Tuning a minibinder against a fungal NTF2-related export protein

The binder covers a mostly helical face of this fungal NTF2-related export protein, where aromatic and aliphatic side chains are bordered by polar ones, along with a neighboring stretch of strand and loop. The binder itself is a helical miniprotein of 86 residues. All structures and changes in binding described here come from computation, not experiment.

Target sequence: MANSLKEHVDTSSKGADAFVGIYYQLFDTQRPVLNRVYRDTSAILWNGNAFNGIGPFSEFYNKLSSSEHTVNAYDCHPLPTSTAPGTPGSMILNVSGTVKYSNESSARHFSQSFILSPDPTNGSFYVWSDCFRFV

Starting binder: SIEEGMDEAELLERSMRLVAELEGDIGSQELLEELVRAYVAFAKKRGSGPSDGISTFLIVALDSPDLAFKRKVARMVREDLEEAAQ

Folding the sequences together gives this model.
């Protein structure tokens, strides 16, 4: 196979760069439009609290105080096609950083894992799974 | 759509023209919609990669009233297309 695992990882890294570069900016400055990256089928776990789909999750996060995220590091890796969601082009994206809420005096450390999957109609990423935790 | 009949090089050239037009008229919803279709089609022909992430936020830009955000995403699209053209 002319295309190696290294080439797929390099391609996934470029997609992850774009996603991380904007996701937190939207969360911090345009939170209502962020829902476009989620679906009714997205599985979300936020500090141990489960949300089934973007509806309940957006109701929750729109009530959070204004935030400022700082990304410290991230890694991504393509998912094997034999695993859920089973769609070629899916990747896991692990992010670590801090978030400062306007109603708190200090930032909190967080860890967040996304599974991003291509939308079958247009190929853009959507959040298949989101697991966020203060650490 | 007309993009379905185009090959990768045609989609690249079309996307480059549209993003330049959009940067000159950033509030145009029509140009943004045209760019979304062309760039999404280009990304499909090229395969997975940075266009998957960039197209995500180009699509989000359809719902955003923030012109600075639209300009940022348009710049990301233009830079990706310029790299692809090299």

At the outset, the binder meets the target mainly through its third and fourth helices and the loop between them. Each mutant is made from the running best and compared with it, beginning with the starting binder.

1. F57Q replaces a phenylalanine in the binder's third helix that nestles among the target's Phe19, Ile22, Tyr23, Leu26 and Val37. The mutant is far less likely to bind, by the model, and is dropped. It cannot be placed reliably on the target, so there are no new contacts to inspect. A plausible cause is the cost of burying a polar amide in a greasy patch.

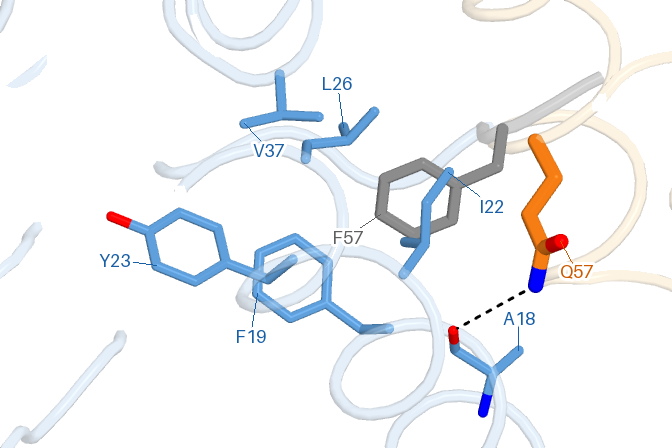
F57Q, with the old side chain in gray, the new one in orange and target residues in blue, including Phe19, Ile22, Tyr23 and Leu26. These views use one predicted model apiece and draw its polar contacts as dashes; the text counts only contacts that most of the models share.

2. D63A removes a third-helix carboxylate that forms a salt bridge with the target's Arg36. This is predicted to weaken binding, so the aspartate stays. Alanine still touches Arg36 but cannot pair with its charge, which probably explains the loss. A salt bridge appearing elsewhere, between binder Glu83 and target Lys14, does not make up for it.

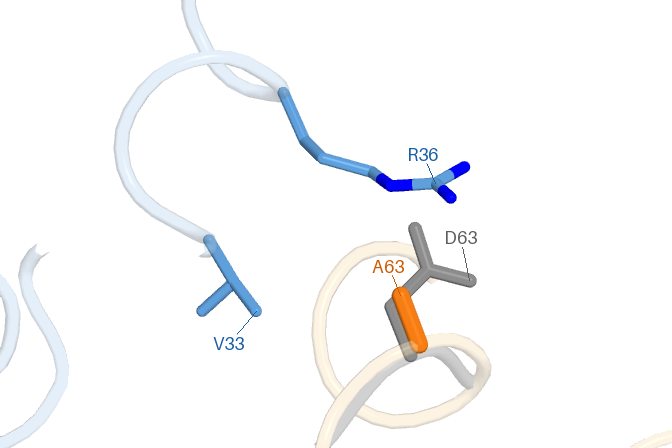
D63A beside the target's Val33 and Arg36.

3. F69V shrinks a fourth-helix residue that lies across the target's Ile22, Leu26 and Gln30. The modelled interaction gets weaker, and the mutation is left out. Valine reaches only Leu26, and the hydrogen bond from binder Ser64 to target Gln30 also disappears. The position seems to need reach as well as hydrophobicity.

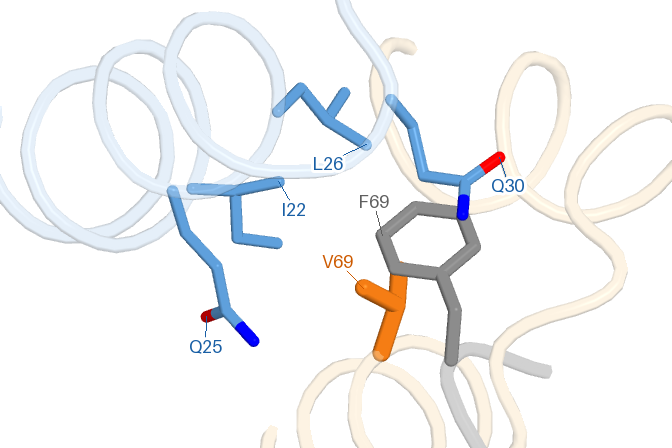
F69V with the target's Ile22, Gln25, Leu26 and Gln30.

4. S64E changes the binder loop serine that hydrogen bonds to target Gln30. It is predicted to impair binding and is not kept. Glutamate loses that bond and only grazes target Val33. Other contacts shift too: binder Ile54 and Ile59 now meet the target, while binder Phe69 leaves target Ile22 and Gln30. The longer, charged side chain may be changing how the binder sits.

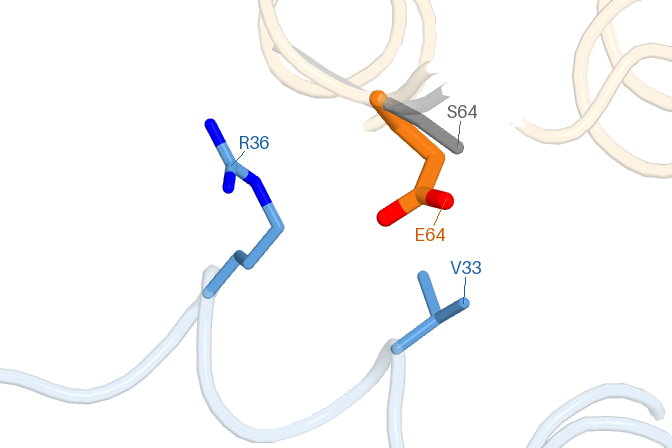
S64E near the target's Val33 and Arg36, with the old binder laid onto the new pose.

5. D52R reverses the charge of a third-helix residue resting against the target's Phe125. The modelled interaction gets much stronger, and this mutant becomes the running best. Arginine keeps the Phe125 contact and extends to target Gly123, hydrogen bonding to its backbone. The likely advantage is that its long aliphatic stem can lie along a ring while its tip donates a hydrogen bond, which aspartate cannot do.

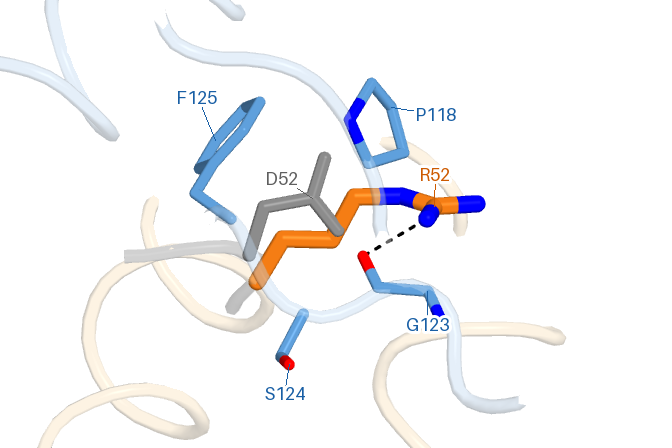
D52R with the target's Pro118, Gly123, Ser124 and Phe125.

6. G53A adds a methyl group to the third helix, where glycine makes only glancing contact with the target's Gly15, Ala18 and Phe125. The mutation is predicted to improve binding and joins D52R in the running best. Alanine sits against those same residues and target Phe19. It probably fills a small hollow, and its greater preference for helices may help as well.

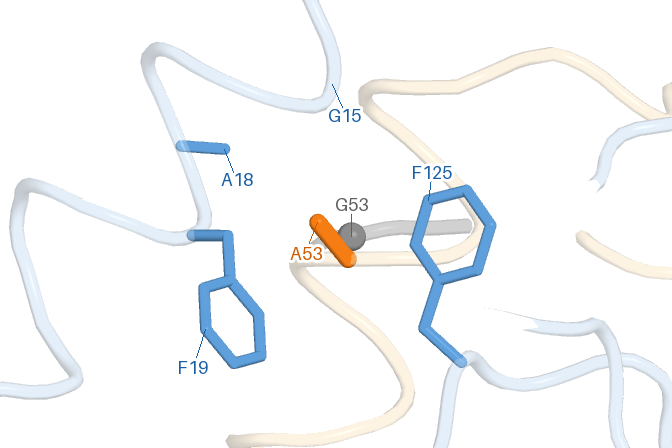
G53A among the target's Gly15, Ala18, Phe19 and Phe125.

7. G49A makes the same substitution one helical turn earlier, at a glycine that skims the target's Thr11, Gly15 and Phe125. This is predicted to boost binding, so the running best now carries G49A, D52R and G53A. Alanine settles against Thr11 and Phe125. Binder Pro50 also gains contact with target Thr11 and Gly15, and binder Lys72 bonds to the backbone of target Gly21. A closer fit and a steadier helix could both contribute.

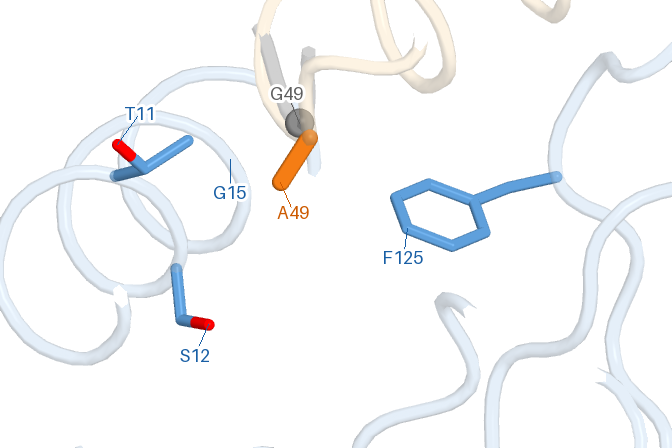
G49A beside the target's Thr11, Ser12, Gly15 and Phe125.

8. K44F replaces a second-helix lysine that, in the running best, hydrogen bonds to the backbone of target Thr121 and touches target Asn122. Predicted binding is about the same, so lysine stays. The ring gives up the hydrogen bond but lies against the target's Asn122 and Gly123, which may be a roughly even trade.

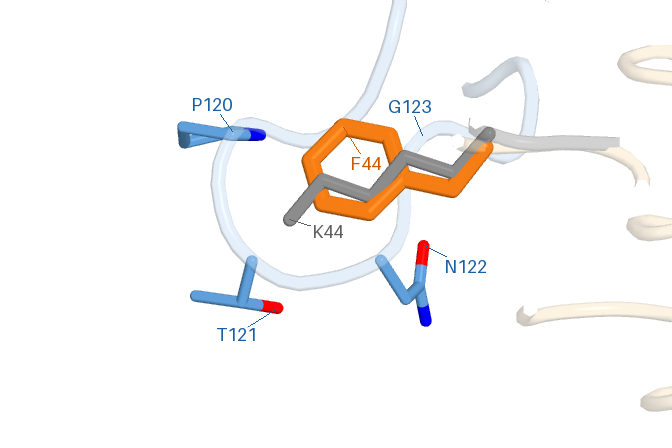
K44F next to the target's Pro120, Thr121, Asn122 and Gly123.

9. F57G strips away the binder side chain that now contacts the target's Phe19, Ile22, Tyr23 and Leu26. The modelled interaction is essentially unchanged in strength, and the running best keeps Phe57. Glycine only brushes Ile22, while elsewhere binder Thr56 meets target Val37 and binder Asp66 hydrogen bonds to target Gln30. The contacts do not really explain why losing the ring costs so little. An empty space may be easier to tolerate than a buried glutamine, or the mutations adopted since F57Q may cushion the loss.

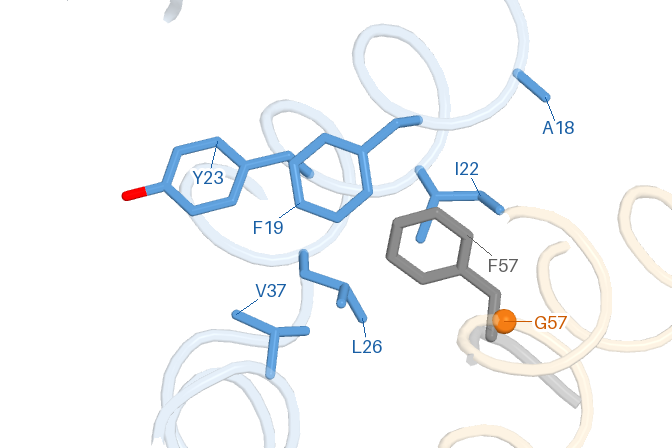
F57G facing the target's Phe19, Ile22, Tyr23, Leu26 and Val37.

10. S64Y puts an aromatic side chain in the binder's loop, in place of the serine bonded to target Gln30. This is predicted to diminish binding sharply, and serine is retained. Tyrosine leans on Gln30 without the hydrogen bond. Binder Ala53 trades target Ala18 and Phe19 for Gly15, and binder Phe57 loses target Tyr23. Together with S64E, this suggests that the loop needs a small residue able to bond to Gln30.

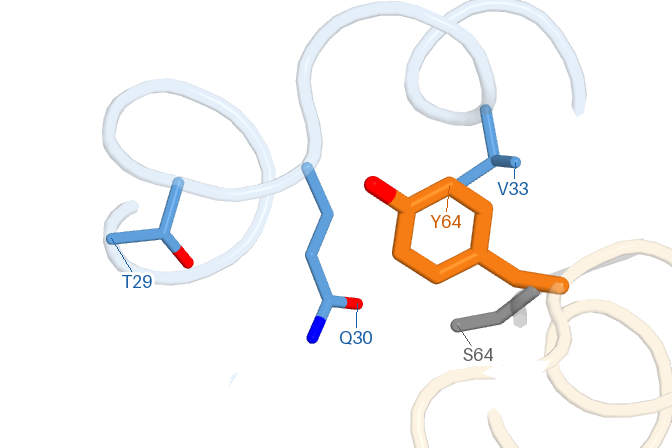
S64Y with the target's Thr29, Gln30 and Val33.

11. K44Y exchanges the binder lysine that contacts target Thr121 and Asn122 for tyrosine. By the model, the mutant is about as likely to bind as the running best, which stays as it is. Like phenylalanine, tyrosine rests on the target's Asn122 and Gly123, and its hydroxyl does not restore the bond to Thr121. The position appears to accept either kind of contact.

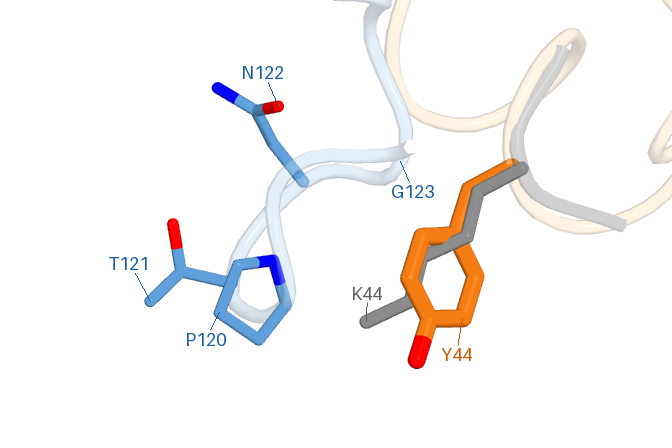
K44Y alongside the target's Pro120, Thr121, Asn122 and Gly123.

12. R52V substitutes a short, branched side chain for the binder's arginine. In the running best, that arginine lies against target Pro118 and Phe125, hydrogen bonds to the backbone of target Gly123, and pairs backbone to backbone with Phe125. The modelled interaction gets much weaker, so arginine stays. Valine finds hydrophobic partners in the target's Phe19, Met91 and Phe125, but the hydrogen bonds are gone, and binder Val40 and Lys44 lose their contacts with the target loop around Asn122. Arginine may help hold that whole edge together.

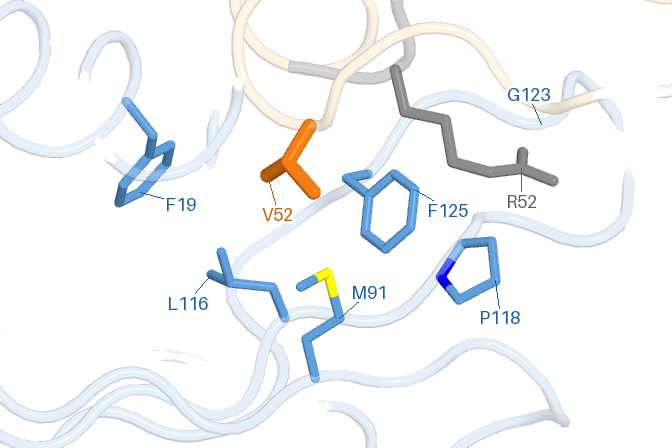
R52V with target residues including Phe19, Met91, Pro118, Gly123 and Phe125.

13. R52T places a small polar residue at the same binder position, where arginine engages the target's Pro118, Gly123 and Phe125. It is predicted to weaken binding and is set aside. Threonine touches target Ser124 and Phe125, and binder Ser55 picks up a bond to the Gly123 backbone, although binder Lys44 loses its bond to target Thr121. That partial substitute may explain why threonine costs less than valine. Neither has the reach of arginine.

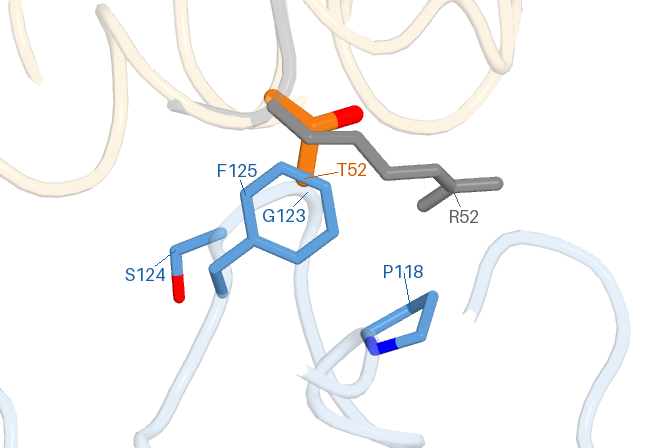
R52T beside the target's Pro118, Gly123, Ser124 and Phe125.

14. D66I turns an acidic binder loop residue that touches target Gln30 into a hydrophobic one. Predicted binding hardly moves, and the mutation is not carried forward. Isoleucine makes the same contact with Gln30, suggesting that the charge matters little here.

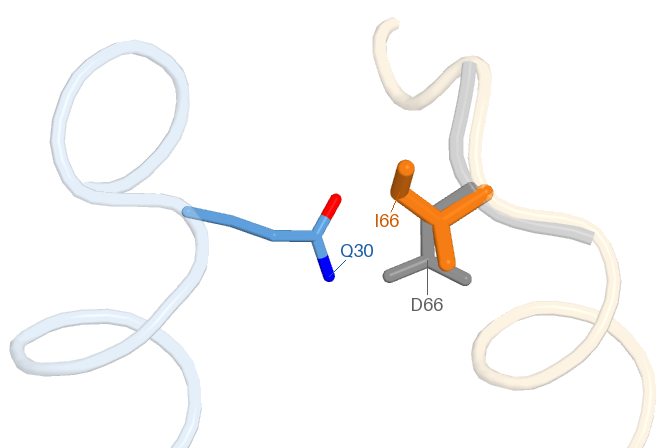
D66I next to the target's Gln30.

15. A49Q lengthens the binder side chain tucked against the target's Thr11 and Phe125. The mutant is less likely to bind, by the model, so alanine remains. Glutamine keeps those neighbors, adds target Ser12 and hydrogen bonds to the backbone of target Gly89. However, binder Ala53 loses contact with target Ala18 and Phe19. The extra bulk may prop the helix away from the surface, outweighing the new bond.

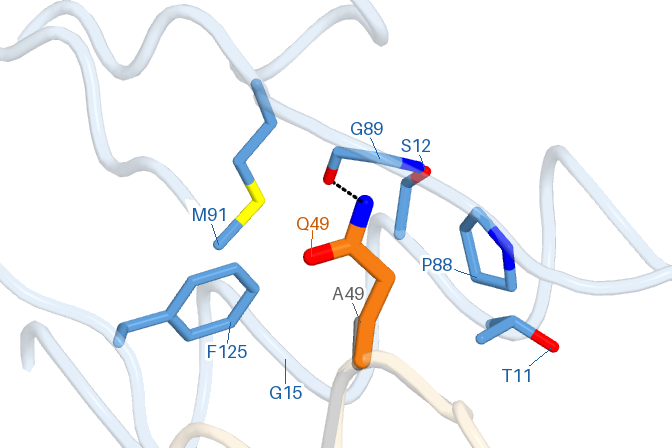
A49Q with target residues including Thr11, Ser12, Gly89 and Phe125.

16. F57W enlarges the binder ring that sits among the target's Phe19, Ile22, Tyr23 and Leu26. The modelled interaction is about as strong as before, and phenylalanine is kept. Tryptophan also reaches target Leu34 and Val37 and bonds to the backbone of target Ala18. Meanwhile, binder Val60 loses target Leu26 and binder Phe69 loses target Gln30, so the gains and losses may cancel.

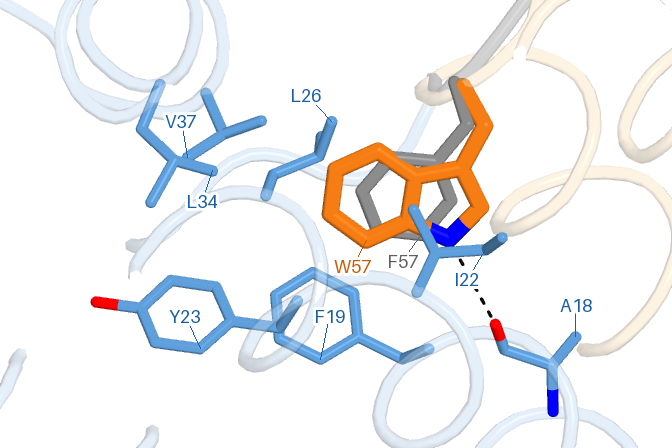
F57W among the target's Ala18, Phe19, Ile22, Tyr23, Leu26, Leu34 and Val37.

17. M16L alters a methionine in the binder's first helix that has no consistent contact with the target. There is no appreciable change in predicted binding, and the running best stands. Leucine makes no lasting contact either, as one would expect of a conservative swap away from the interface.

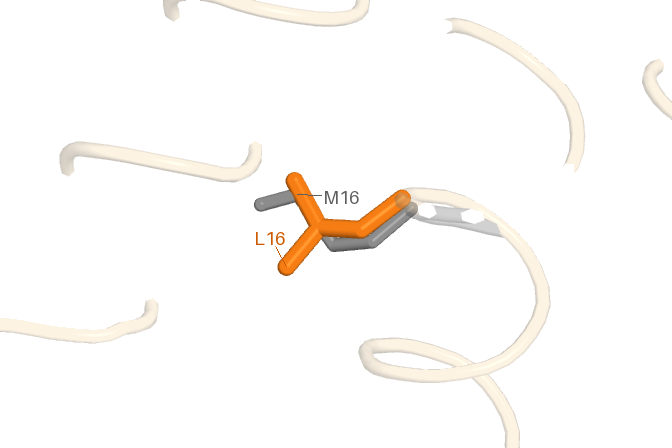
M16L, with no target residue close enough to be drawn.

The best design overall is mutant 7, which carries G49A, D52R and G53A. It is predicted to bind much more strongly than the starting binder, and its interface is modelled with confidence.

Final binder: SIEEGMDEAELLERSMRLVAELEGDIGSQELLEELVRAYVAFAKKRGSAPSRAISTFLIVALDSPDLAFKRKVARMVREDLEEAAQ

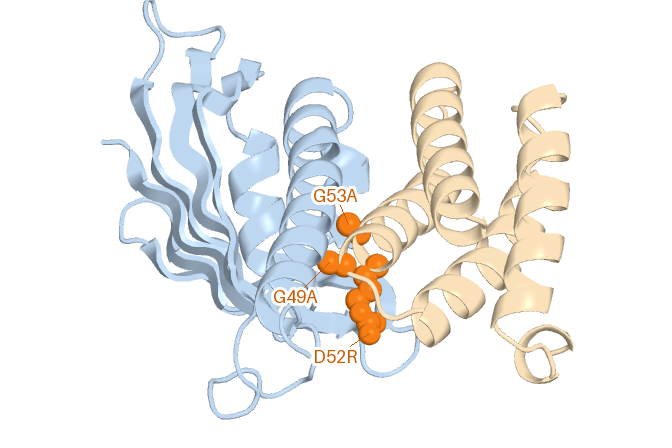
The whole final complex, with the target in pale blue, the binder in pale orange and the side chains that differ from the start as orange spheres.

Against this target, the predictions favor a binder whose third helix lies close to the surface around target Phe125. At binder position 52 they prefer arginine, which can lie along that ring and still reach the backbone of target Gly123, over the shorter aspartate, threonine and valine. At binder positions 49 and 53 they prefer alanine to glycine, while glutamine at 49 seems too large despite its added hydrogen bond.

At the other end of the site, the predictions favor keeping binder Asp63 opposite target Arg36, the small Ser64 bonded to target Gln30, and the large Phe69 across target Ile22, Leu26 and Gln30. Binder position 57 faces the hydrophobic patch and is tolerant of size in the final design, with phenylalanine, tryptophan and even glycine faring alike. Binder positions 16, 44 and 66 are indifferent to the substitutions tried. The changes to avoid most, going by predicted binding, are valine at 52, a bulky ring at 64 and glutamine at 57, though that glutamine is tested only in the starting binder.